# Fitting a helical minibinder to a bacterial ArsR-type protein

This site on a bacterial HTH arsR-type domain-containing protein is a largely hydrophobic helical surface, bordered by charged side chains and the start of the protein chain. The chemical problem is to cover the greasy part while giving partners to any polar groups that lose their water. The structures and binding changes described here all come from computed predictions, not measurements.

Target sequence: MIMDLLAHKDYLRILKAVQRKPMRFGEIQKELGLNPAQVDRAMKYLRKGLWVVPRVVPSEKGRLLVEYEIGKRGAAFLRSFKIFSDDASQHQAELGADAVAELQSLLQ

Starting binder, 85 residues: SEEEKKEKLLFILKFGLKQEAKNGSEAAYNFLSLSAEDIVEEADIEDVIEILEEVEEEAKKKGQLNELVKKILSLFRSLVEKRKQ

The two are predicted to dock like this:
């Protein structure tokens, strides 16, 4: 549900990080400063909604590892929301500075 | 809270519709079209209906009822009717 994505900043932070590159669970923890419970809860949501998708890749030692990459839904949402938010910023005088700031805060 | 989540959805809907009306924004149209099913499904349907009516009335008064606004209002109204069934 979109509502949960917008309400949990760590979910959105993880989605944006995975958009930049595929990431393993531990990399998400390290780069975002999140504990295992936070990442596990977020990944359950993001996987269920197909915002991210898992893929199996070989490690240097030949073991199989799971990485998470951006799903089509996640990529489309982030791209569309950014363009929408940027366009609103260009018309801040007409739309209201406080309202534009509130919209932009949803991406942070 | 559940109420705060719903308020954010309604804020996004109302903001996007006003942006569309004032600017003829293709960006607002595309985002709202992509998100329309989720917004209508997740928000309180009566609040959605109220926002659609408020924005349409205001746009008519200001001469801002452009073609993209008409299209997006029609989309949301069709989804609202589908949900009522």
């Amino acid at each position: 549900m979109i509502m949960d994505l917008l309400a949990h900043k760590d979910y959105l932070r993880i989605l944006k990080a995975v958009q930049r590159k595929p990431m393993r669970f531990g990399e998400i923890q390290k780069e975002l400063g999140l504990n295992p419970a936070q990442v596990d809860r977020a990944m359950k949501y993001l996987r269920k909604g197909l915002w991210v998708v898992p893929r199996v890749v070989p490690s240097e030692k030949g073991r199989l590892l799971v990485e998470y990459e951006i799903g089509k839904r996640g990529a489309a949402f982030l791209r569309s929301f950014k363009i929408f938010s940027d366009d609103a910023s260009q018309h801040q005088a007409e739309l209201g500075a406080d309202a534009v700031a509130e919209l932009q805060s949803l991406l942070q | 809270s559940e109420e705060e989540k719903k308020e954010k959805l309604l804020f996004i809907l109302k903001f996007g519709l006003k942006q569309e009306a004032k600017n003829g924004s293709e960006a607002a149209y595309n985002f709202l079209s992509l998100s329309a099913e989720d917004i209508v499904e997740e928000a309180d349907i009566e609040d959605v209906i109220e926002i659609l009516e408020e924005v349409e009335e205001e746009a008519k008064k200001k001469g801002q009822l452009n073609e993209l606004v008409k299209k997006i209002l029609s989309l949301f109204r069709s989804l609202v009717e589908k949900r009522k069934q």

The binder meets the target with its first two helices and the loop between them. Each step applies script-chosen mutations to the incumbent, the best design so far.

## The two ends of the interface

Step 1. Carrying glutamate 42 to glutamine, the design is probably a weaker binder than the incumbent. In binder helix 2, Glu42 hydrogen-bonds to the backbone of target Ile2 and Met3. Glutamine still lies against target Met1 and Met3 but loses those bonds. A carboxylate likely suits the exposed backbone NH groups at a helix start better than a neutral amide does. Glu42 stays.

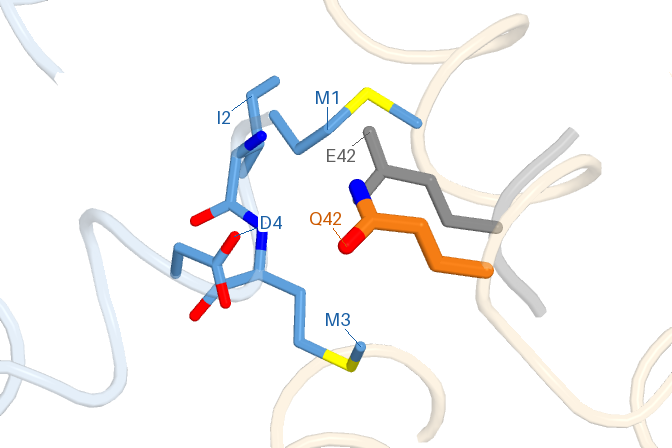
Glutamate 42 to glutamine beside target Met1, Ile2 and Met3, with the old side chain gray, the new one orange and target residues blue. In every panel, a dashed line is a polar contact in that particular model; some don't hold up in repeat predictions, and the text doesn't count them.

Step 2. With asparagine 23 to threonine and alanine 28 to valine, the binder is predicted to grip the target far worse. Binder Asn23 in helix 1 rests on target His91, and Ala28 in helix 2 on target Phe84. The variant has no reliable placement and is dropped. Both replacements are beta-branched, which can strain a helix, but neither can be blamed alone.

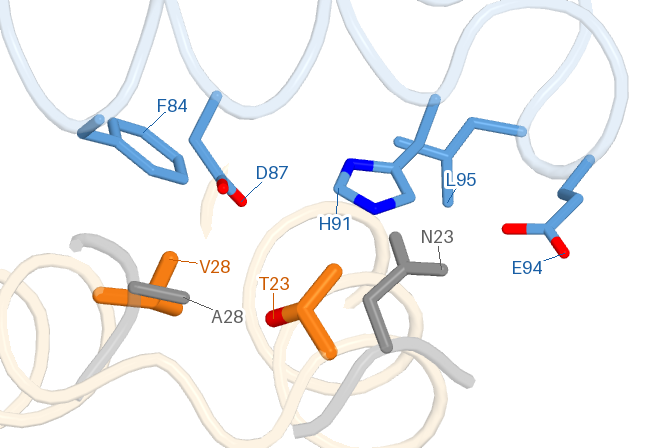
Asparagine 23 to threonine and alanine 28 to valine, near target Phe84, Asp87 and His91.

## The hydrophobic face

Step 3. It would seem that phenylalanine 11 to isoleucine with phenylalanine 15 to valine leaves predicted affinity about where it was. The smaller helix 1 residues reach less of the target, both losing Leu103. Binder Asn23 gains hydrogen bonds to target His91 and Glu94, which may compensate. The incumbent keeps its phenylalanines.

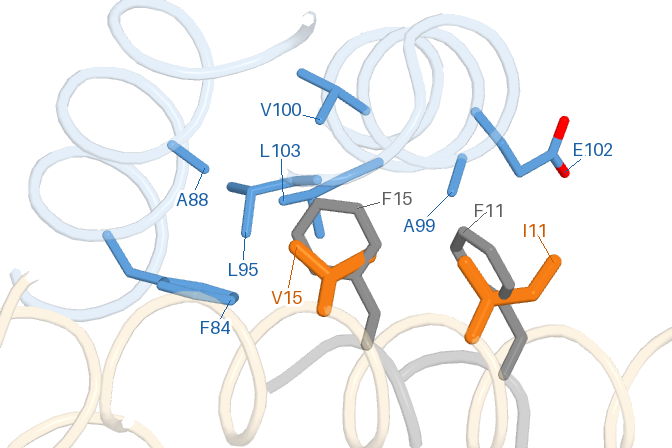
Phenylalanine 11 to isoleucine and phenylalanine 15 to valine, near target Phe84, Ala99 and Leu103.

Step 4. With phenylalanine 11 to methionine, the binder is expected to bind far less avidly, and the mutation is discarded. Binder Phe11 covers target Ala99, Glu102 and Leu103, whereas the variant's position is uncertain. Since isoleucine is tolerated in the previous pair, methionine's flexibility seems a likelier cause than loss of the ring.

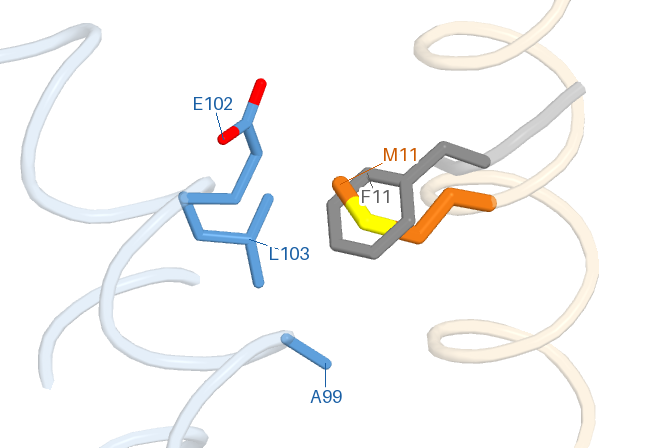
Phenylalanine 11 to methionine, near target Ala99, Glu102 and Leu103.

Step 5. Carrying lysine 5 to phenylalanine and phenylalanine 31 to leucine, the design is predicted to be a much weaker binder. The pair removes binder Lys5's salt bridge to target Asp4 and the helix 2 ring that nestles among target Phe77, Phe81 and Phe84. Either loss could matter, and no dependable complex emerges to separate them. The starting design stands.

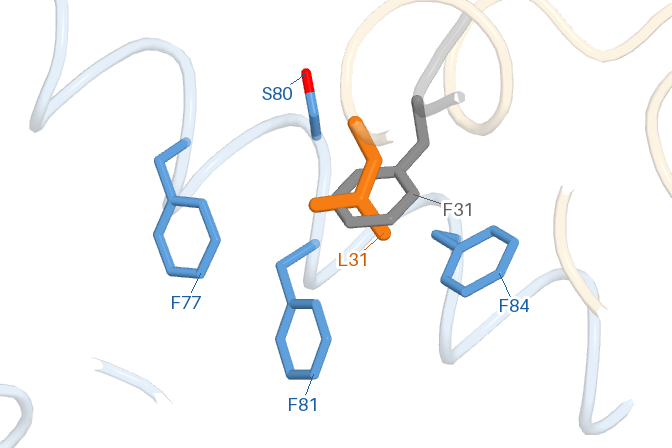
Phenylalanine 31 to leucine, among target Phe77, Ser80, Phe81 and Phe84.

## Polar contacts and the aromatic patch

Step 6. With asparagine 23 to alanine, the modelled binder grips the target better and becomes the incumbent. Alanine keeps the contact with target His91, while new hydrogen bonds join binder Gln19 to the target's Phe84 backbone and the binder's Phe31 backbone to target Ser80. Alanine favors helices, so it may steady the end of helix 1 and help its neighbors settle.

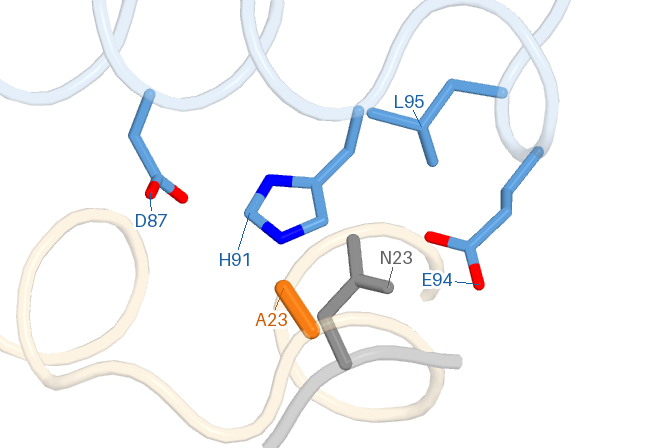
Asparagine 23 to alanine, near target Asp87, His91 and Glu94.

Step 7. It would seem that glutamate 42 to methionine leaves computed affinity far lower. Methionine touches target Met1 and Met3 but cannot reproduce glutamate's hydrogen bonds to the N-terminal backbone, and binder Leu9 loses target Ile2. Binder Asp38 picks up a bond to the Ile2 backbone, apparently an inadequate substitute. The incumbent holds.

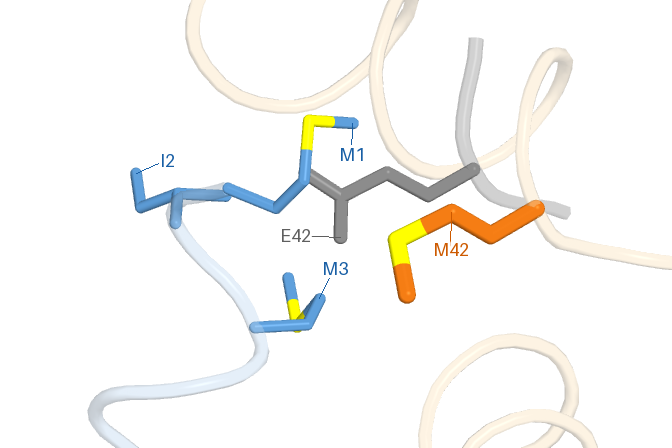
Glutamate 42 to methionine, beside target Met1, Ile2 and Met3.

Step 8. With serine 25 to aspartate and glutamate 42 to glutamine, the binder is predicted to bind much less avidly. In the binder's loop, Ser25 hydrogen-bonds to target Asp87, so aspartate would bring like charges together. That may compound the cost already seen for Gln42, although the variant cannot be placed with confidence. Neither mutation is kept.

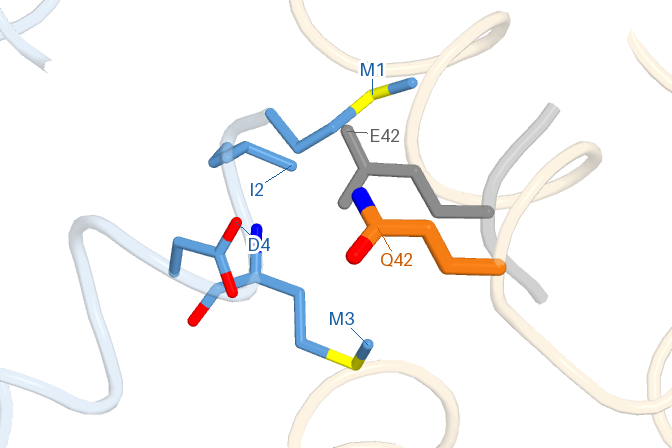
Glutamate 42 to glutamine, beside target Met1, Ile2, Met3 and Asp4.

Step 9. Carrying glutamine 19 to proline, the design is expected to be a far weaker binder and is set aside. Binder Gln19 lies against target Phe84, Ala88 and Leu95 and hydrogen-bonds to Asp87 and the Phe84 backbone. Proline cannot supply those bonds and probably distorts helix 1. No trustworthy bound arrangement is found.

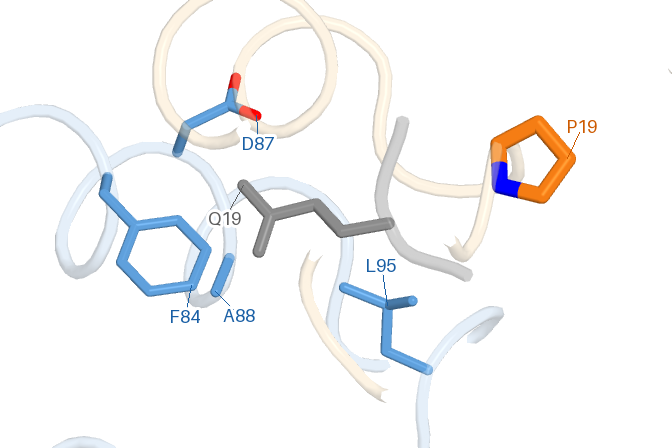
Glutamine 19 to proline, overlaid on the earlier design's pose, near target Phe84, Asp87, Ala88 and Leu95.

Step 10. With glutamate 2 to aspartate and phenylalanine 31 to lysine, the predicted grip is far worse, so both are dropped. Binder Glu2 only grazes target Met3, while Phe31 occupies the target's aromatic patch. Burying a charge there is the more plausible cause, but the mutations come together and the variant's pose is unresolved.

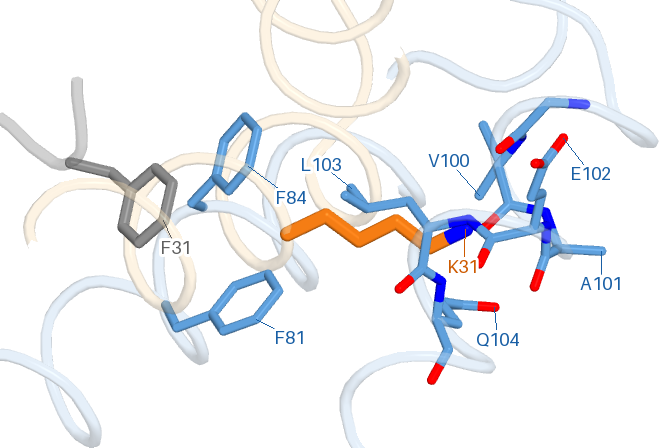
Phenylalanine 31 to lysine, overlaid on the earlier design's pose, with target Phe81, Phe84 and Leu103.

## Along the target's terminal helices

Step 11. It would seem that isoleucine 12 to valine with phenylalanine 15 to leucine leaves predicted affinity higher, and both carry forward. Binder Ile12 leans on target Leu106, whereas valine only brushes the surface. Leu15 retains target Leu95, Ala99 and Leu103 but gives up Phe84, Ala88 and Val100. Binder Lys22 also loses its bond to the target's Glu94 backbone. These sparser contacts do not explain the gain.

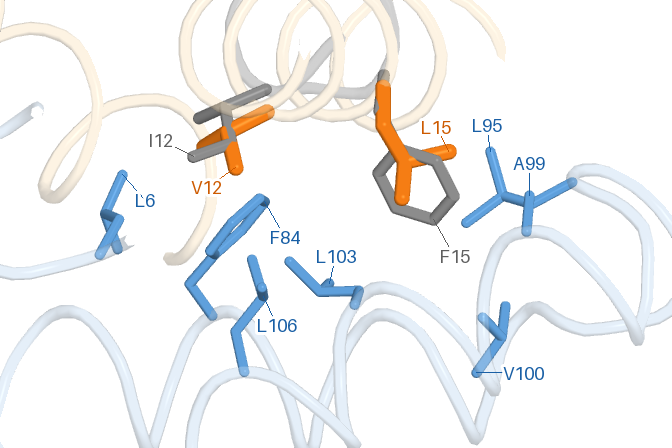
Isoleucine 12 to valine and phenylalanine 15 to leucine, near target Leu95, Ala99, Leu103 and Leu106.

Step 12. With lysine 8 to aspartate and alanine 23 to serine, the binder is expected to bind far less avidly. In helix 1, Lys8 rests against target Leu106, while Asp8 puts a negative charge near target Glu102. Ser23 still meets target His91 but favors a helix less than alanine does. Both effects may contribute, and the incumbent remains.

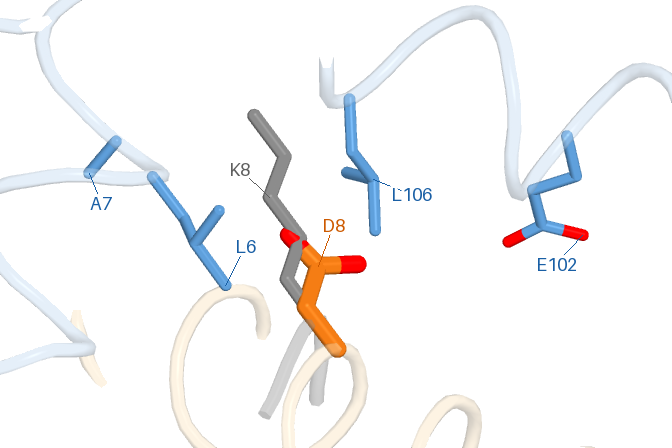
Lysine 8 to aspartate, near target Leu6, Glu102 and Leu106.

Step 13. Carrying lysine 8 to isoleucine and glutamate 42 to asparagine, the design is computed to be a much weaker binder and is not kept. Ile8 adds target Leu6 to the Leu106 contact. Asn42, shorter and neutral, loses the bonds to the target's Ile2 and Met3 backbone. As with Met42, binder Asp38 gains a bond to target Ile2 while binder Leu9 loses contact with it.

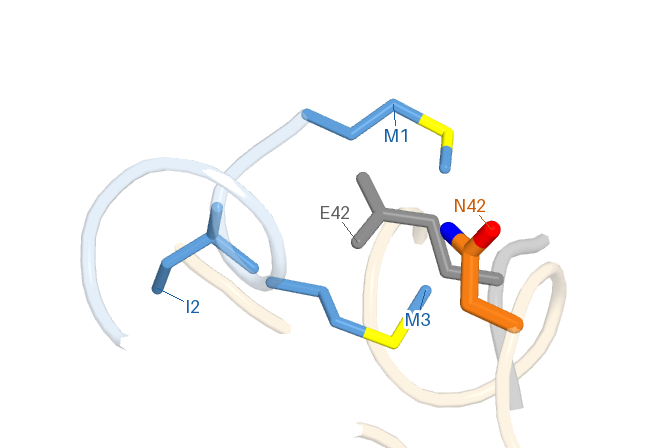
Glutamate 42 to asparagine, beside target Met1, Ile2 and Met3.

## The interface margins and the binder's body

Step 14. With alanine 27 to phenylalanine and leucine 34 to glutamine, the modelled binder grips the target worse. In helix 2, Phe27 reaches only the target residues alanine already meets, Ile83 and Asp87. Gln34 loosens leucine's contact with target Ala76, and the binder's Phe31 backbone loses its bond to target Ser80. The added bulk seems not to offset these losses, and the pair is discarded.

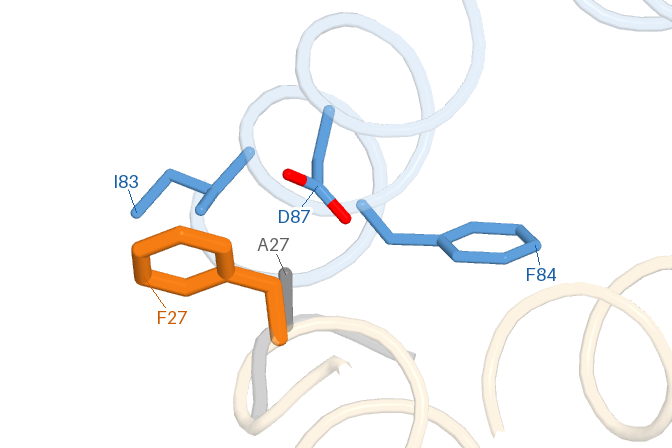
Alanine 27 to phenylalanine, near target Ile83, Phe84 and Asp87.

Step 15. It would seem that lysine 8 to isoleucine alone leaves computed affinity about where it was. Isoleucine keeps target Leu106 and adds Leu6 and Ala7 without evident benefit, so Lys8 stays. This points to Asn42 as the main cause of the loss in step 13.

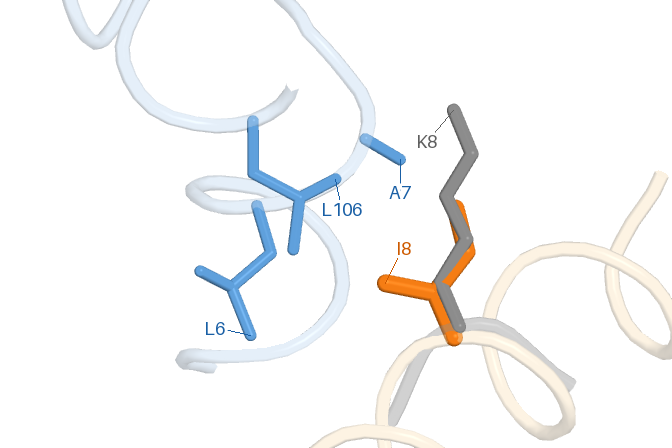
Lysine 8 to isoleucine, near target Leu6, Ala7 and Leu106.

Step 16. With serine 35 to asparagine, the binder is predicted to bind more avidly, making it the incumbent. In helix 2, Ser35 scarcely reaches target Ile2 and Phe77, while asparagine sits against both. The longer side chain probably fills a gap, outweighing the lost bond between the binder's Phe31 backbone and target Ser80.

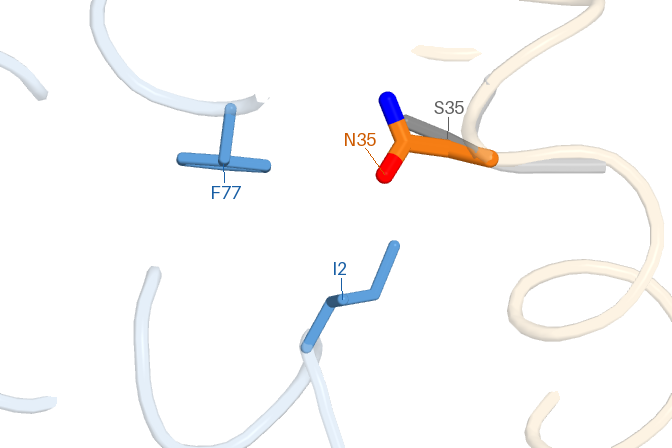
Serine 35 to asparagine, beside target Ile2 and Phe77.

Step 17. Carrying isoleucine 72 to threonine, the design is expected to bind much as the incumbent does. Neither side chain at this helix 4 position makes lasting contact with the target. Binder Lys8 and Val12 gain contacts with target Leu106 and Phe84 respectively, to no clear effect, and Ile72 stays.

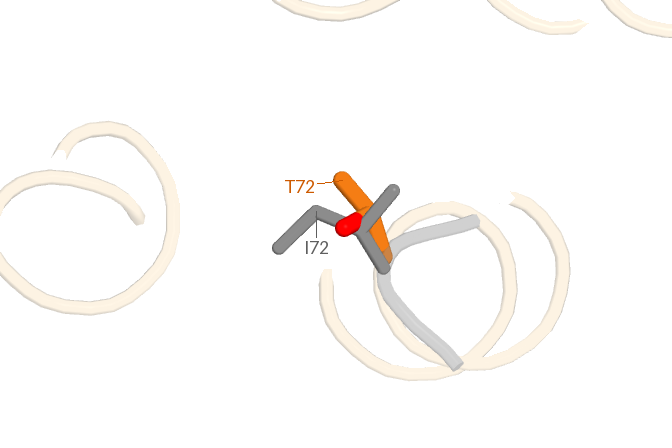
Isoleucine 72 to threonine, with no target residue close enough to draw.

Step 18. With leucine 13 to phenylalanine and glutamate 20 to methionine, the modelled binder grips the target better, and both are kept. Neither helix 1 position consistently touches the target before or after, but binder Val12 now meets target Phe84. That contact also appears in step 17 without benefit, so it is an incomplete explanation. One or both mutations may improve the binder's own packing.

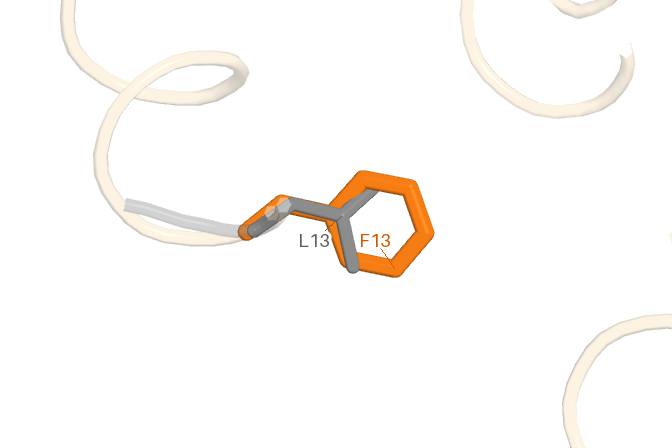
Leucine 13 to phenylalanine, with no target residue close enough to draw.

## The whole interface

The best design is the one from step 18, predicted to bind far better than the start. It carries Val12, Phe13, Leu15, Met20, Ala23 and Asn35, and its interface is modelled with confidence.

Final sequence: SEEEKKEKLLFVFKLGLKQMAKAGSEAAYNFLSLNAEDIVEEADIEDVIEILEEVEEEAKKKGQLNELVKKILSLFRSLVEKRKQ

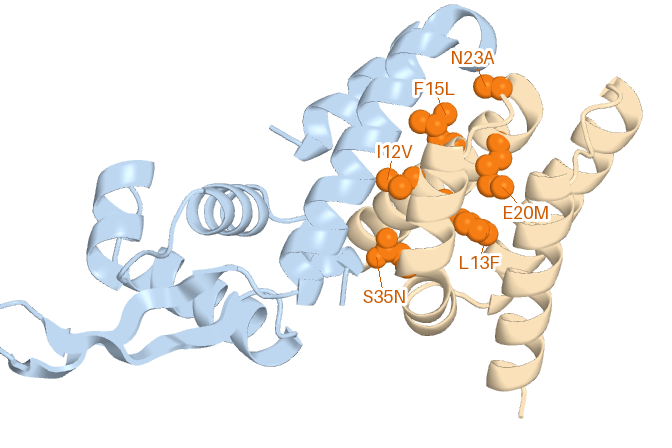
The final complex, with the target pale blue, the binder pale orange and side chains that differ from the start as orange spheres.

The predictions favor a hydrophobic face held between polar anchors. The clearest anchor is binder Glu42, whose carboxylate meets the target's N-terminal backbone; every neutral replacement tried fares worse. At the other end, binder Gln19 and Ser25 hydrogen-bond to target Asp87. Binder Phe31 fills the aromatic patch, and Lys5 and Asp38 pair with target Asp4 and Arg73, though none of these last three is tested alone.

Along binder helix 1, the predictions favor Phe11 over methionine, the moderate aliphatic pair Val12 and Leu15, and a small, helix-forming Ala23. In helix 2, they favor Asn35's reach toward target Ile2 and Phe77. They argue against proline at binder position 19 and, on the evidence of paired mutations, against acids near target Asp87 or Glu102 and a charge in the aromatic patch. Extra contacts alone do not ensure better predicted binding, and positions away from the target can matter too.